Designing an antibody Fv against a Bacillota XRE family regulator

The target is a DNA-binding XRE family transcriptional regulator from Bacillota.

Target sequence: MEERPNNLLEARKSAGLSRNKAAEDLKVDPKTLYRYENGTQCPNVYVAIRLSEYYHRTVKELFPPRSGI

Starting Fv, numbered sequentially along each chain: VH: QVQLVQSGAEVKKPGASVKVSCKAFGYTFTSSRIHWVRQAPGQGLEWVGWILPSMGITRYAQKFQGRVTMTRDTSISTAYMELSRLRSDDTAVYYCARLVYLDGTSILDYWGQGTMVTVSS VL: DIQMTQSPSSVSASVGDRVTIACQASQSIGTLLNWYQQRPGKAPQLLIYKASILQSGVPSRFSGSGSGTDFTLTINSLQPEDFATYYCQQTLYQRFTFGGGTKLEIK

Co-folded model of the target and the binder:
């Protein structure tokens, strides 16, 4: 499957932010942010809201519904 | 109805500091960035920076780095901008404005009334 | 930072005229450009976002166009309330910049 698991990586790149800078701002470990971006760890709803505020995107835009559900 | 109400005009001497407040009404204060933009008399708009109230994260224009501090008090829905080591070319109207997401981009949709800061001897 | 250059810096026109204001970005910003109107003594107000989309309540005599680095704001059939200063603003990344402004004066 080559589908992206979410739009977090794209949102960060669109903001012109390195992973380290975004992790520092969000107060998460850069490895945790990496796992969110690649889908190997799912943030809870409160972290998803912080990501939404930080990247200036809706939660639905960052985590779109999966096809076929 | 969304409204941003700023503190009153200030007259300061060179070398002093000024702290301008911006109280938010009619929306969830912590959900949107507050931008600060200034305008010297007869001049254009100049972006100073922003604060994200929920996290306290700030970004400043490089010109102001080291002299500006943006803070907030979420309990009273108020953002602050403090500018130190004032000089005469800091004389300007200082606006706060709310950033919102609209149709894939960011806009400054509501602006405060502005706070005139005059720096003179 | 991305520099925004507006031209002209001022323009004199009469009620009923058509006016075009230009804005140029120092690098491509796609369509991530807003236009603001500022009347004397007032805070700026959003007019157009994403280069061409009118904000709610803005009269259809206003239009915007462009992408990449070159953008225009056009006002057809000027009205007395349109005499103001107009600013473009780029929204690429988390750092904003404004153009220098174009003052529209009554002839």
């Amino acid at each position: 499957m080559e589908e992206r698991p979410n739009n977090l990586l794209e949102a960060r790149k669109s903001a012109g932010l390195s992973r380290n800078k975004a992790a520092e701002d969000l107060k998460v470990d850069p490895k945790t942010l990496y796992r969110y971006e690649n889908g190997t760890q799912c943030p809870n709803v409160y972290v998803a809201i912080r990501l939404s505020e930080y990247y200036h995107r809706t939660v639905k835009e960052l985590f779109p519904p999966r096809s076929g559900i | 109805q969304v409204q941003l109400v700023q503190s009153g005009a200030e007259v300061k001497k060179p070398g002093a500091s000024v702290k301008v407040s911006c109280k938010a009404f009619g929306y969830t204060f912590t959900s949107s960035r507050i931008h600060w933009v200034r305008q010297a008399p007869g001049q254009g708009l100049e972006w100073v920076g922003w604060i994200l109230p929920s996290m306290g994260i700030t970004r400043y224009a490089q010109k102001f780095q080291g002299r500006v501090t943006m803070t907030r008090d979420t309990s009273i829905s108020t953002a602050y901008m403090e500018l130190s080591r004032l000089r005469s070319d800091d004389t300007a109207v200082y606006y706060c404005a709310r950033l919102v997401y609209l149709d894939g981009t960011s806009i400054l949709d509501y602006w405060g009334q502005g706070t005139m800061v005059t720096v003179s001897s | 930072d991305i520099q925004m250059t507006q031209s002209p810096s001022s323009v004199s026109a009469s009620v009923g005229d058509r006016v075009t204001i230009a804005c140029q970005a120092s690098q491509s910003i796609g369509t991530l450009l807003n236009w603001y109107q500022q009347r004397p003594g007032k805070a700026p107000q959003l007019l157009i976002y994403k280069a061409s989309i009118l904000q709610s309540g803005v009269p259809s005599r206003f239009s915007g166009s462009g992408s990449g680095t070159d953008f225009t704001l056009t006002i057809n059939s000027l009205q007395p309330e349109d005499f103001a200063t107009y600013y473009c603003q780029q929204t690429l990344y988390q750092r904003f910049t404004f153009g220098g402004g174009t003052k529209l004066e009554i002839k």

All structures and binding effects described here are computed predictions, not measurements.

Heavy-chain Tyr101, in CDR-H3, lies against the target's His56, Arg57 and Glu61, hydrogen bonding to Glu61 and, through its backbone, to His56. What happens if we change tyrosine 101 to lysine? Predicted binding is roughly unchanged, so the starting design remains the current lead. Lysine forms a salt bridge with Glu61 but sits near the positive Arg57, and the two effects may cancel.

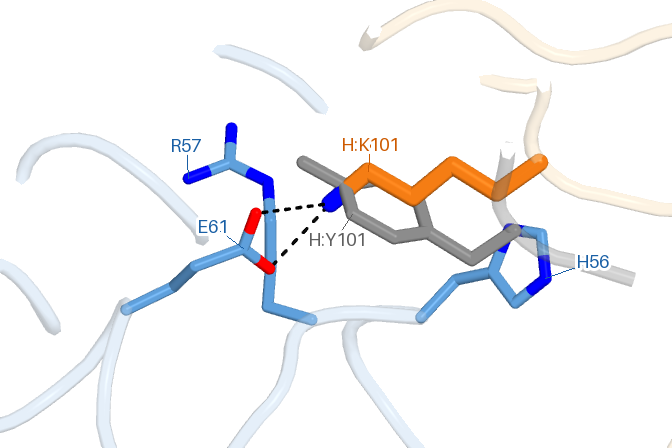
Heavy-chain tyrosine 101 (gray) to lysine (orange), with the target's His56, Arg57 and Glu61 in blue. The close-ups each come from a single predicted structure, whose polar contacts are dashed; some don't hold up in repeat predictions, and the text doesn't count them.

Heavy-chain Ser106, also in CDR-H3, only grazes the target's His56. What is the expected effect of serine 106 to phenylalanine? Essentially none, and serine stays. The ring rests on His56, but heavy-chain Tyr101 loses its hydrogen bonds, suggesting that one contact is traded for others.

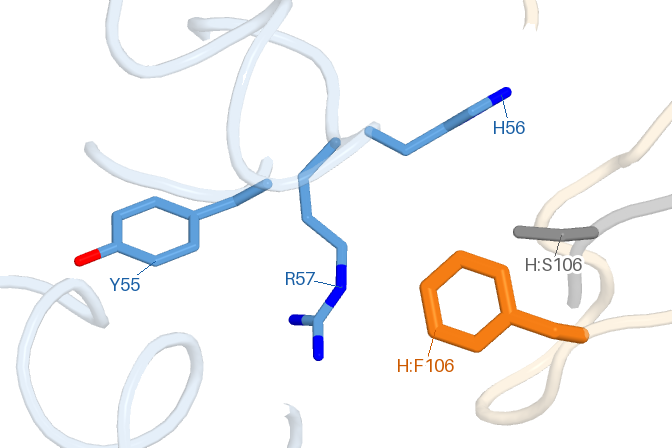
Heavy-chain serine 106 to phenylalanine, with the target's Tyr55, His56 and Arg57.

Light-chain Tyr93, in CDR-L3, covers the target's Ser14, Ala15 and Gly16 at the end of a helix. Is binding better after tyrosine 93 to serine? No, it is predicted to be worse, and the mutation is dropped. The variant cannot be placed reliably, but serine is plausibly too small to replace the ring's contacts.

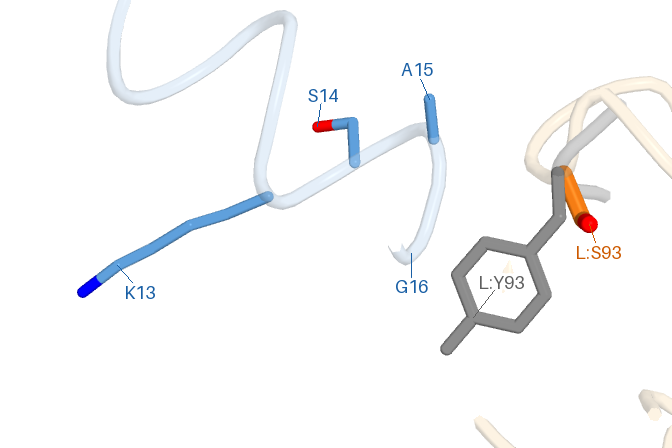
Light-chain tyrosine 93 to serine, with the target's Lys13 through Gly16.

Heavy-chain Tyr101 offers the target's acidic Glu61 an uncharged hydrogen bond. What does tyrosine 101 to arginine do to predicted affinity? It raises it, and this becomes the current lead. Arginine makes a salt bridge with Glu61, hydrogen bonds to the backbone of the target's His56, and lies along His56 and Arg57 despite the latter's like charge. Its broad, flat tip seems to supply lysine's charge while keeping much of tyrosine's packing.

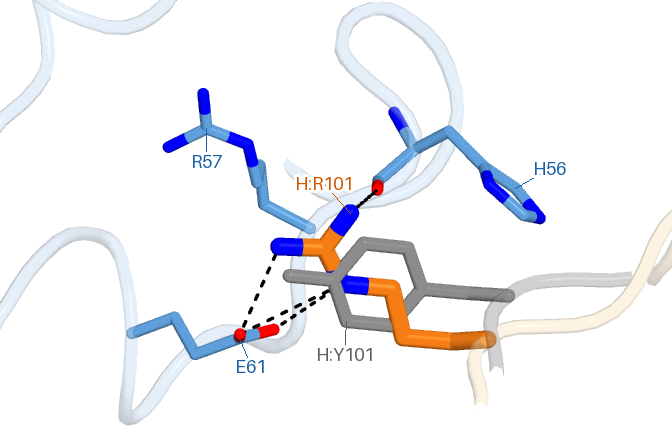
Heavy-chain tyrosine 101 to arginine, with the target's His56, Arg57 and Glu61.

Heavy-chain Leu99, in CDR-H3, presses against the target's His56. What happens if we go with leucine 99 to arginine? Modelled binding gets much weaker, so leucine stays. No dependable structure emerges, though a long, charged side chain may fit poorly where a compact, nonpolar one sat.

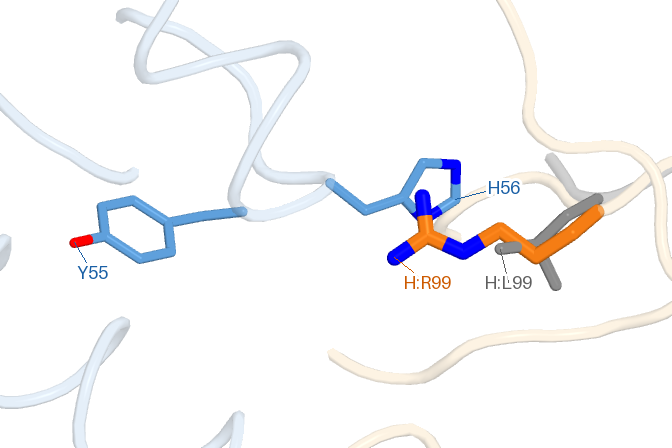
Heavy-chain leucine 99 to arginine, overlaid on the earlier pose with the target's Tyr55 and His56.

Heavy-chain Leu52, in CDR-H2, rests on Glu53 in a target helix. What should we expect from leucine 52 to aspartate? A large loss of predicted binding, and the mutation is rejected. The binding geometry is uncertain, but repulsion between two neighboring acids is a likely cause.

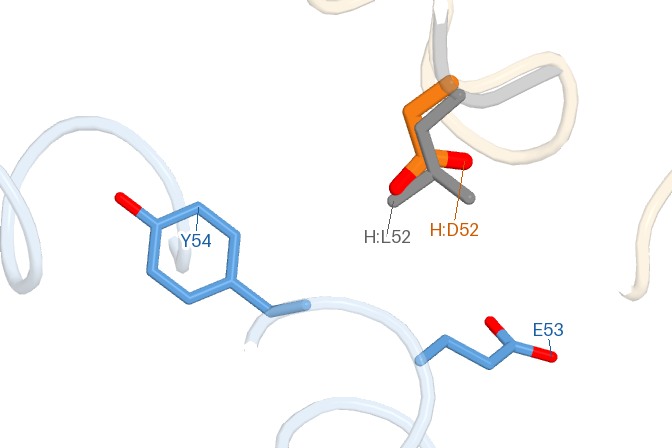
Heavy-chain leucine 52 to aspartate, overlaid on the earlier pose with the target's Glu53 and Tyr54.

In the heavy chain, Arg33 of CDR-H1 hydrogen bonds to the target's Tyr54 backbone, Leu99 touches its His56, and Arg101 pairs with its Glu61. Is binding better after arginine 33 to isoleucine, leucine 99 to histidine and arginine 101 to aspartate together? No, it is predicted to be far worse, and none is kept. The complex cannot be modelled with confidence. Aspartate could repel Glu61, but this round cannot separate the three effects.

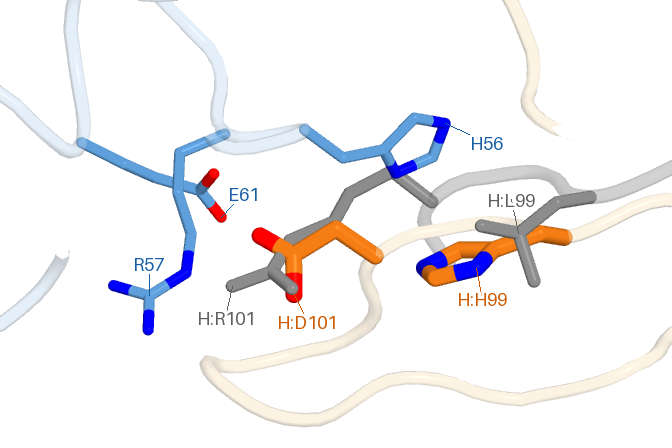
Heavy-chain arginine 101 to aspartate and leucine 99 to histidine, with the target's His56, Arg57 and Glu61.

In CDR-H2, heavy-chain Ile57 contacts the target's Asp25 and Tyr54, while heavy-chain Arg59 hydrogen bonds to its Ala15 backbone. What do isoleucine 57 to asparagine and arginine 59 to methionine do, combined with returning the salt-bridging heavy-chain arginine 101 to tyrosine? They lower computed affinity sharply, and the current lead stands. There is no trustworthy pose to inspect. Undoing the gain at position 101 probably contributes, but each mutation's share is unknown.

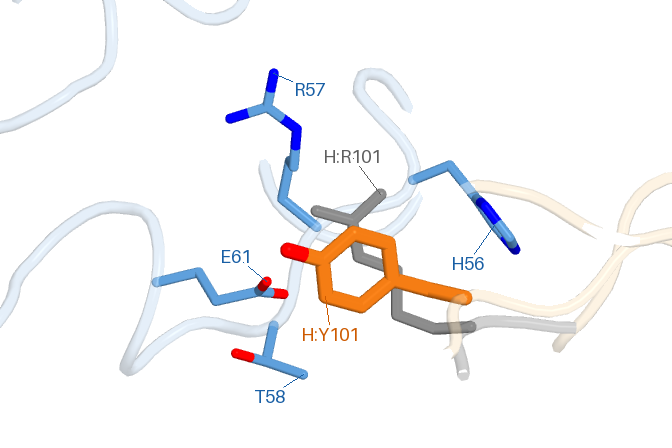
Heavy-chain arginine 101 to tyrosine, overlaid on the earlier pose with the target's His56, Arg57, Thr58 and Glu61.

In the current lead, heavy-chain Ser106 hydrogen bonds to the target's His56. What happens with serine 106 to aspartate? Predicted binding improves, and the mutation is carried forward. Aspartate keeps the hydrogen bond and also packs against the histidine, whose ring probably suits a carboxylate better than a hydroxyl or a phenyl group. Elsewhere, heavy-chain Arg59 gains a salt bridge to the target's Asp25 and a hydrogen bond to its Tyr54, though it nears its positive Lys21. Heavy-chain Leu52 slips off the target's Glu53.

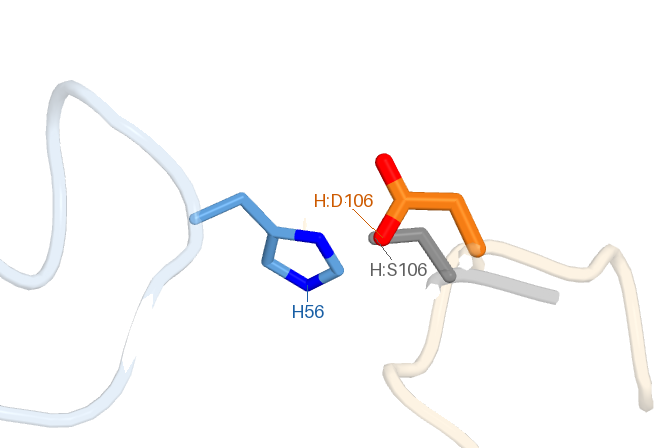
Heavy-chain serine 106 to aspartate, with the target's His56.

Heavy-chain Arg59 now holds the target's Asp25 and Tyr54, and heavy-chain Leu99 still meets its His56. Light-chain Gln94, in CDR-L3, touches the target's Ala15 and hydrogen bonds to its Tyr55 backbone. What is the expected effect of arginine 59 to lysine, leucine 99 to histidine and glutamine 94 to methionine? Binding is expected to fall steeply, so all three are discarded. The new histidine still reaches His56, but the lysine and methionine only skim the target, and heavy-chain Asp106 loses its hold on His56. The damage may be spread over several sites.

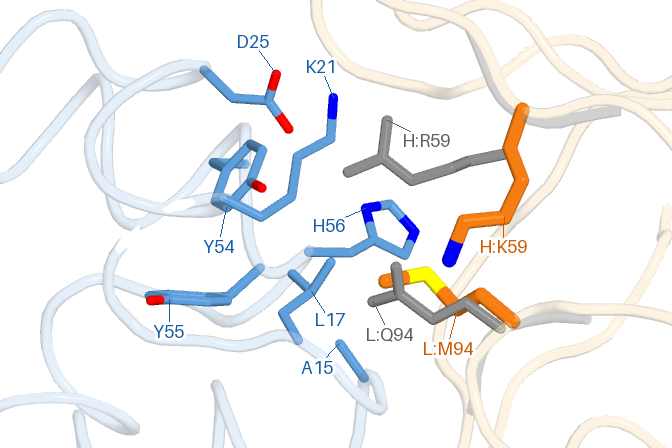
Light-chain glutamine 94 to methionine and heavy-chain arginine 59 to lysine, with target residues including Ala15, Asp25, Tyr54 and Tyr55.

Light-chain Thr91, in CDR-L3, has no lasting contact with the target. Is binding better after threonine 91 to valine? No, the prediction is worse, and threonine stays. Valine makes no steady contact either, and light-chain Tyr93 even gains packing on the target's Ser14, so the contacts do not explain the loss.

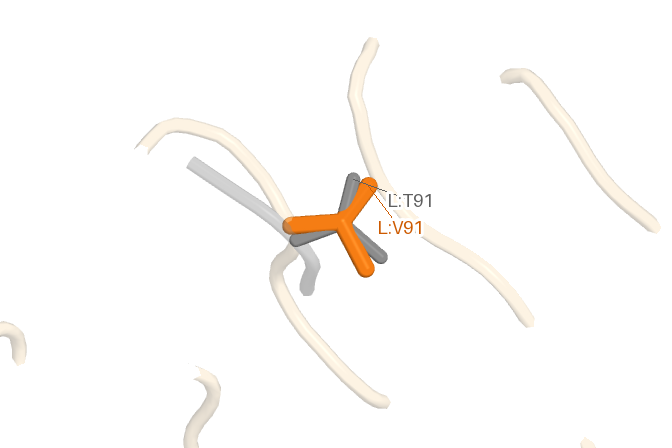
Light-chain threonine 91 to valine, with no target residue close enough to draw.

Heavy-chain Arg101 lies along the target's His56 and Arg57 and pairs with its Glu61. What does arginine 101 to asparagine do to modelled affinity? It lowers it greatly, so arginine is retained. Asparagine merely brushes His56, and heavy-chain Arg59 and Asp106 also lose contacts. A short, neutral side chain apparently cannot replace arginine's reach and charge.

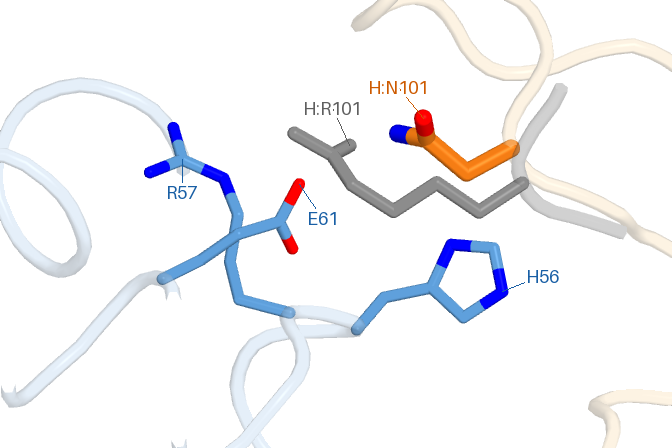
Heavy-chain arginine 101 to asparagine, with the target's His56, Arg57 and Glu61.

Light-chain Leu32, in CDR-L1, has no steady target contact. Light-chain Tyr93 covers the target's Ala15 and Gly16 and shares a backbone hydrogen bond with its Ser14, while light-chain Gln94 meets its Ala15 and Tyr55. What happens if we combine leucine 32 to alanine, tyrosine 93 to glycine and glutamine 94 to phenylalanine? Predicted binding improves, and all three enter the current lead.

Ala32 stays clear of the target and Gly93 hardly reaches it, but Phe94 settles against the target's Ala15, Leu17, Tyr54 and Tyr55. An aromatic ring on this largely nonpolar patch could outweigh the lost tyrosine contacts, although no mutation here is tested alone.

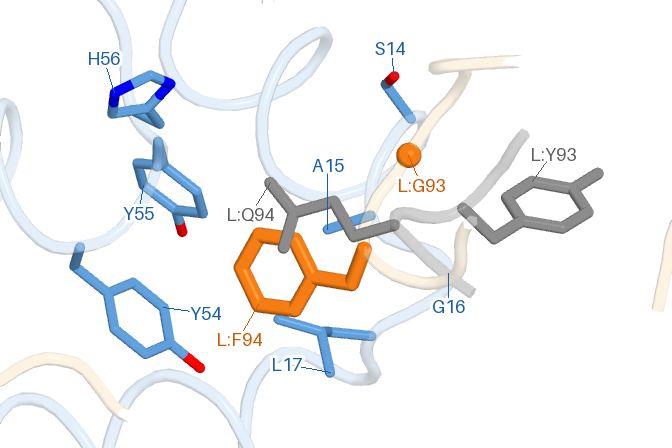
Light-chain glutamine 94 to phenylalanine and tyrosine 93 to glycine, with the target's Ser14 through Leu17 and Tyr54 through His56.

Light-chain Arg95, in CDR-L3, does not consistently touch the target. What is the expected effect of arginine 95 to leucine? No real change in predicted binding, and arginine stays. Leucine finds no steady partner either, which may be why the swap matters so little.

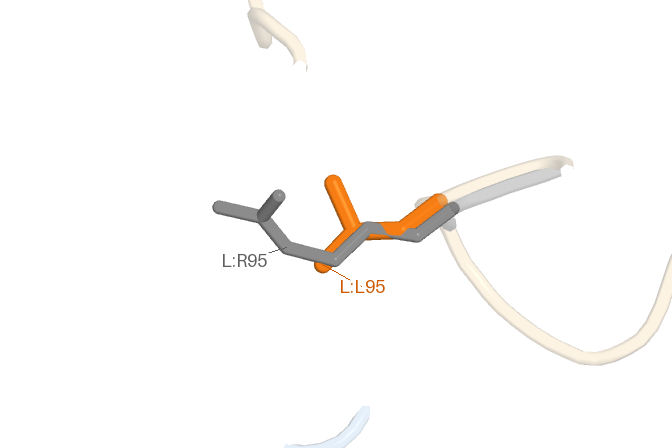
Light-chain arginine 95 to leucine, with no target residue near enough to show.

Heavy-chain Leu52 again rests on the target's Glu53 in the current lead. Is binding better after leucine 52 to lysine? No, it is computed to be far worse, and leucine is kept. Lysine lies against Glu53 without forming a salt bridge, so the contacts offer little explanation. Since aspartate also fares badly, this position may tolerate neither charge.

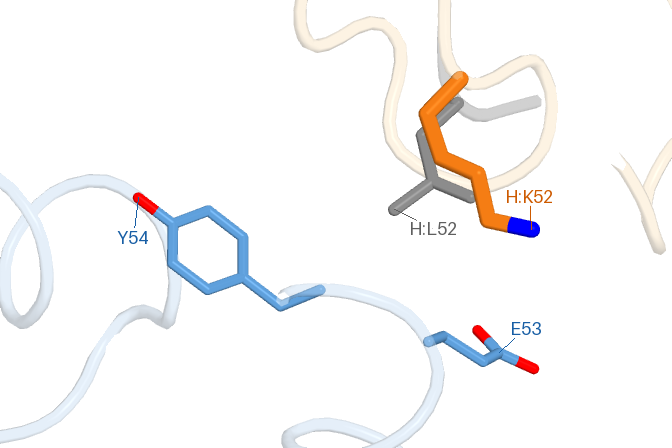
Heavy-chain leucine 52 to lysine, with the target's Glu53 and Tyr54.

Heavy-chain Arg101 still touches the target's His56 and pairs with its Glu61. With the light chain now altered, what does arginine 101 to asparagine do to affinity? It again lowers the prediction sharply and is rejected. The salt bridge disappears and only a glancing contact with His56 remains, suggesting that the new light chain cannot make up for this loss.

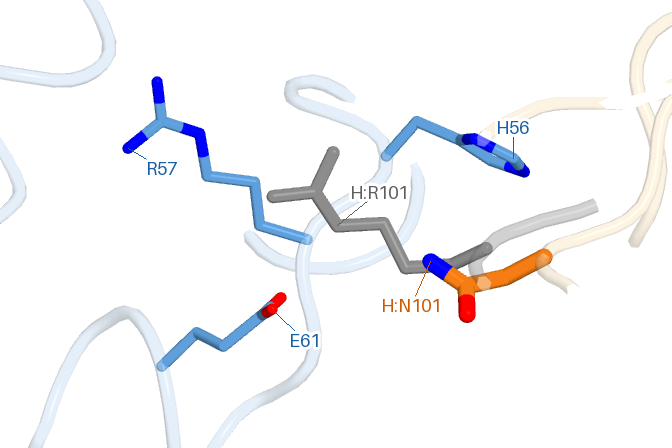
Heavy-chain arginine 101 to asparagine, beside the target's His56, Arg57 and Glu61.

Heavy-chain Leu52 and Leu99 contact the target's Glu53 and His56 respectively, and heavy-chain Gly104, in CDR-H3, just reaches its Glu61. What happens with leucine 52 to lysine, leucine 99 to tyrosine and glycine 104 to alanine? Modelled binding gets far weaker, and the current lead holds. No reliable arrangement is found. The lysine is harmful on its own and could account for the result, leaving the other two mutations unjudged.

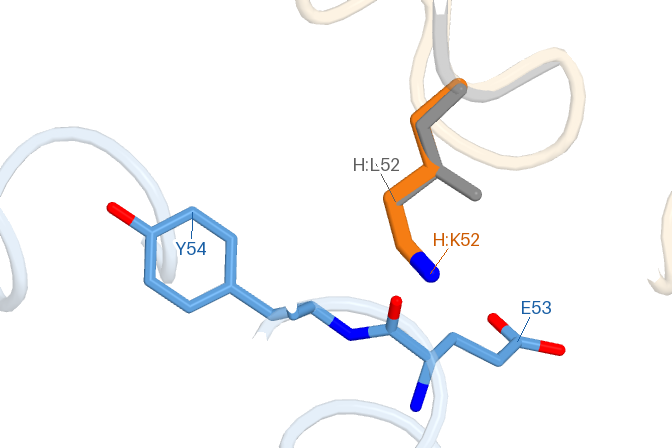
Heavy-chain leucine 52 to lysine, overlaid on the earlier pose with the target's Glu53 and Tyr54.

Heavy-chain Arg101 bridges to the target's Glu61 while lying on its His56. What should we expect from arginine 101 to lysine? Much weaker predicted binding, so arginine remains. Lysine touches His56 and hydrogen bonds to its backbone, but here it sits near the target's Arg57 with no compensating salt bridge. Even with that bridge, lysine only matches tyrosine in the first round, so arginine's shape and hydrogen bonding probably matter along with its charge.

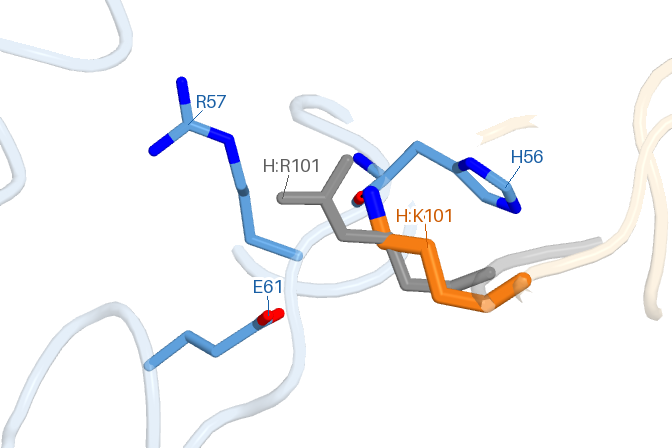
Heavy-chain arginine 101 to lysine, with the target's His56, Arg57 and Glu61.

Which design comes out best? It is the one with heavy-chain Arg101 and Asp106 and light-chain Ala32, Gly93 and Phe94. It is predicted to bind far better than the start, and its interface is modelled with moderate confidence.

Final sequence: VH: QVQLVQSGAEVKKPGASVKVSCKAFGYTFTSSRIHWVRQAPGQGLEWVGWILPSMGITRYAQKFQGRVTMTRDTSISTAYMELSRLRSDDTAVYYCARLVRLDGTDILDYWGQGTMVTVSS VL: DIQMTQSPSSVSASVGDRVTIACQASQSIGTALNWYQQRPGKAPQLLIYKASILQSGVPSRFSGSGSGTDFTLTINSLQPEDFATYYCQQTLGFRFTFGGGTKLEIK

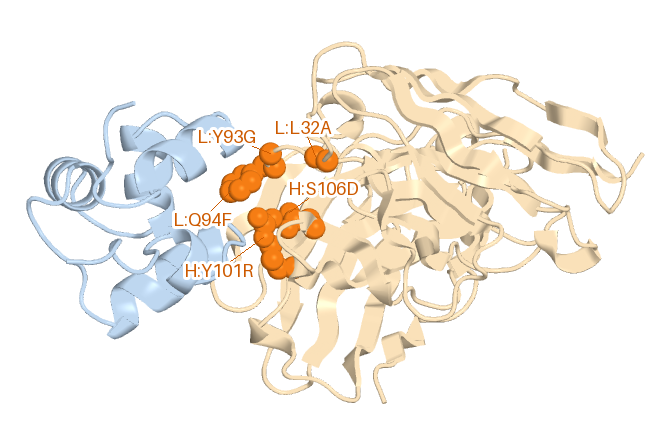
The whole final complex, with the target pale blue, the binder pale orange and the changed side chains as orange spheres.

What does this target want from a binder? The predictions favor surrounding its His56 with heavy-chain side chains: a nonpolar leucine at 99, a hydrogen-bonding aspartate at 106, and an arginine at 101 that also pairs with the target's Glu61. Heavy-chain Arg33 joins them and bonds to the target's Tyr54 backbone. Along the target's helices, the favored design keeps nonpolar heavy-chain Leu52, Met55 and Ile57, with heavy-chain Ser54 bonding to the target's Glu53 and heavy-chain Arg59 pairing with its Asp25. The target's patch of Ala15, Leu17, Tyr54 and Tyr55 appears to suit an aromatic ring at light-chain 94, at least alongside small residues at light-chain 32 and 93.

The predictions disfavor either charge at heavy-chain 52, arginine at heavy-chain 99, and giving up heavy-chain Arg101, even for lysine. They also argue against serine at light-chain 93 as a lone mutation, and against valine at light-chain 91, even though that position has no steady contact with the target.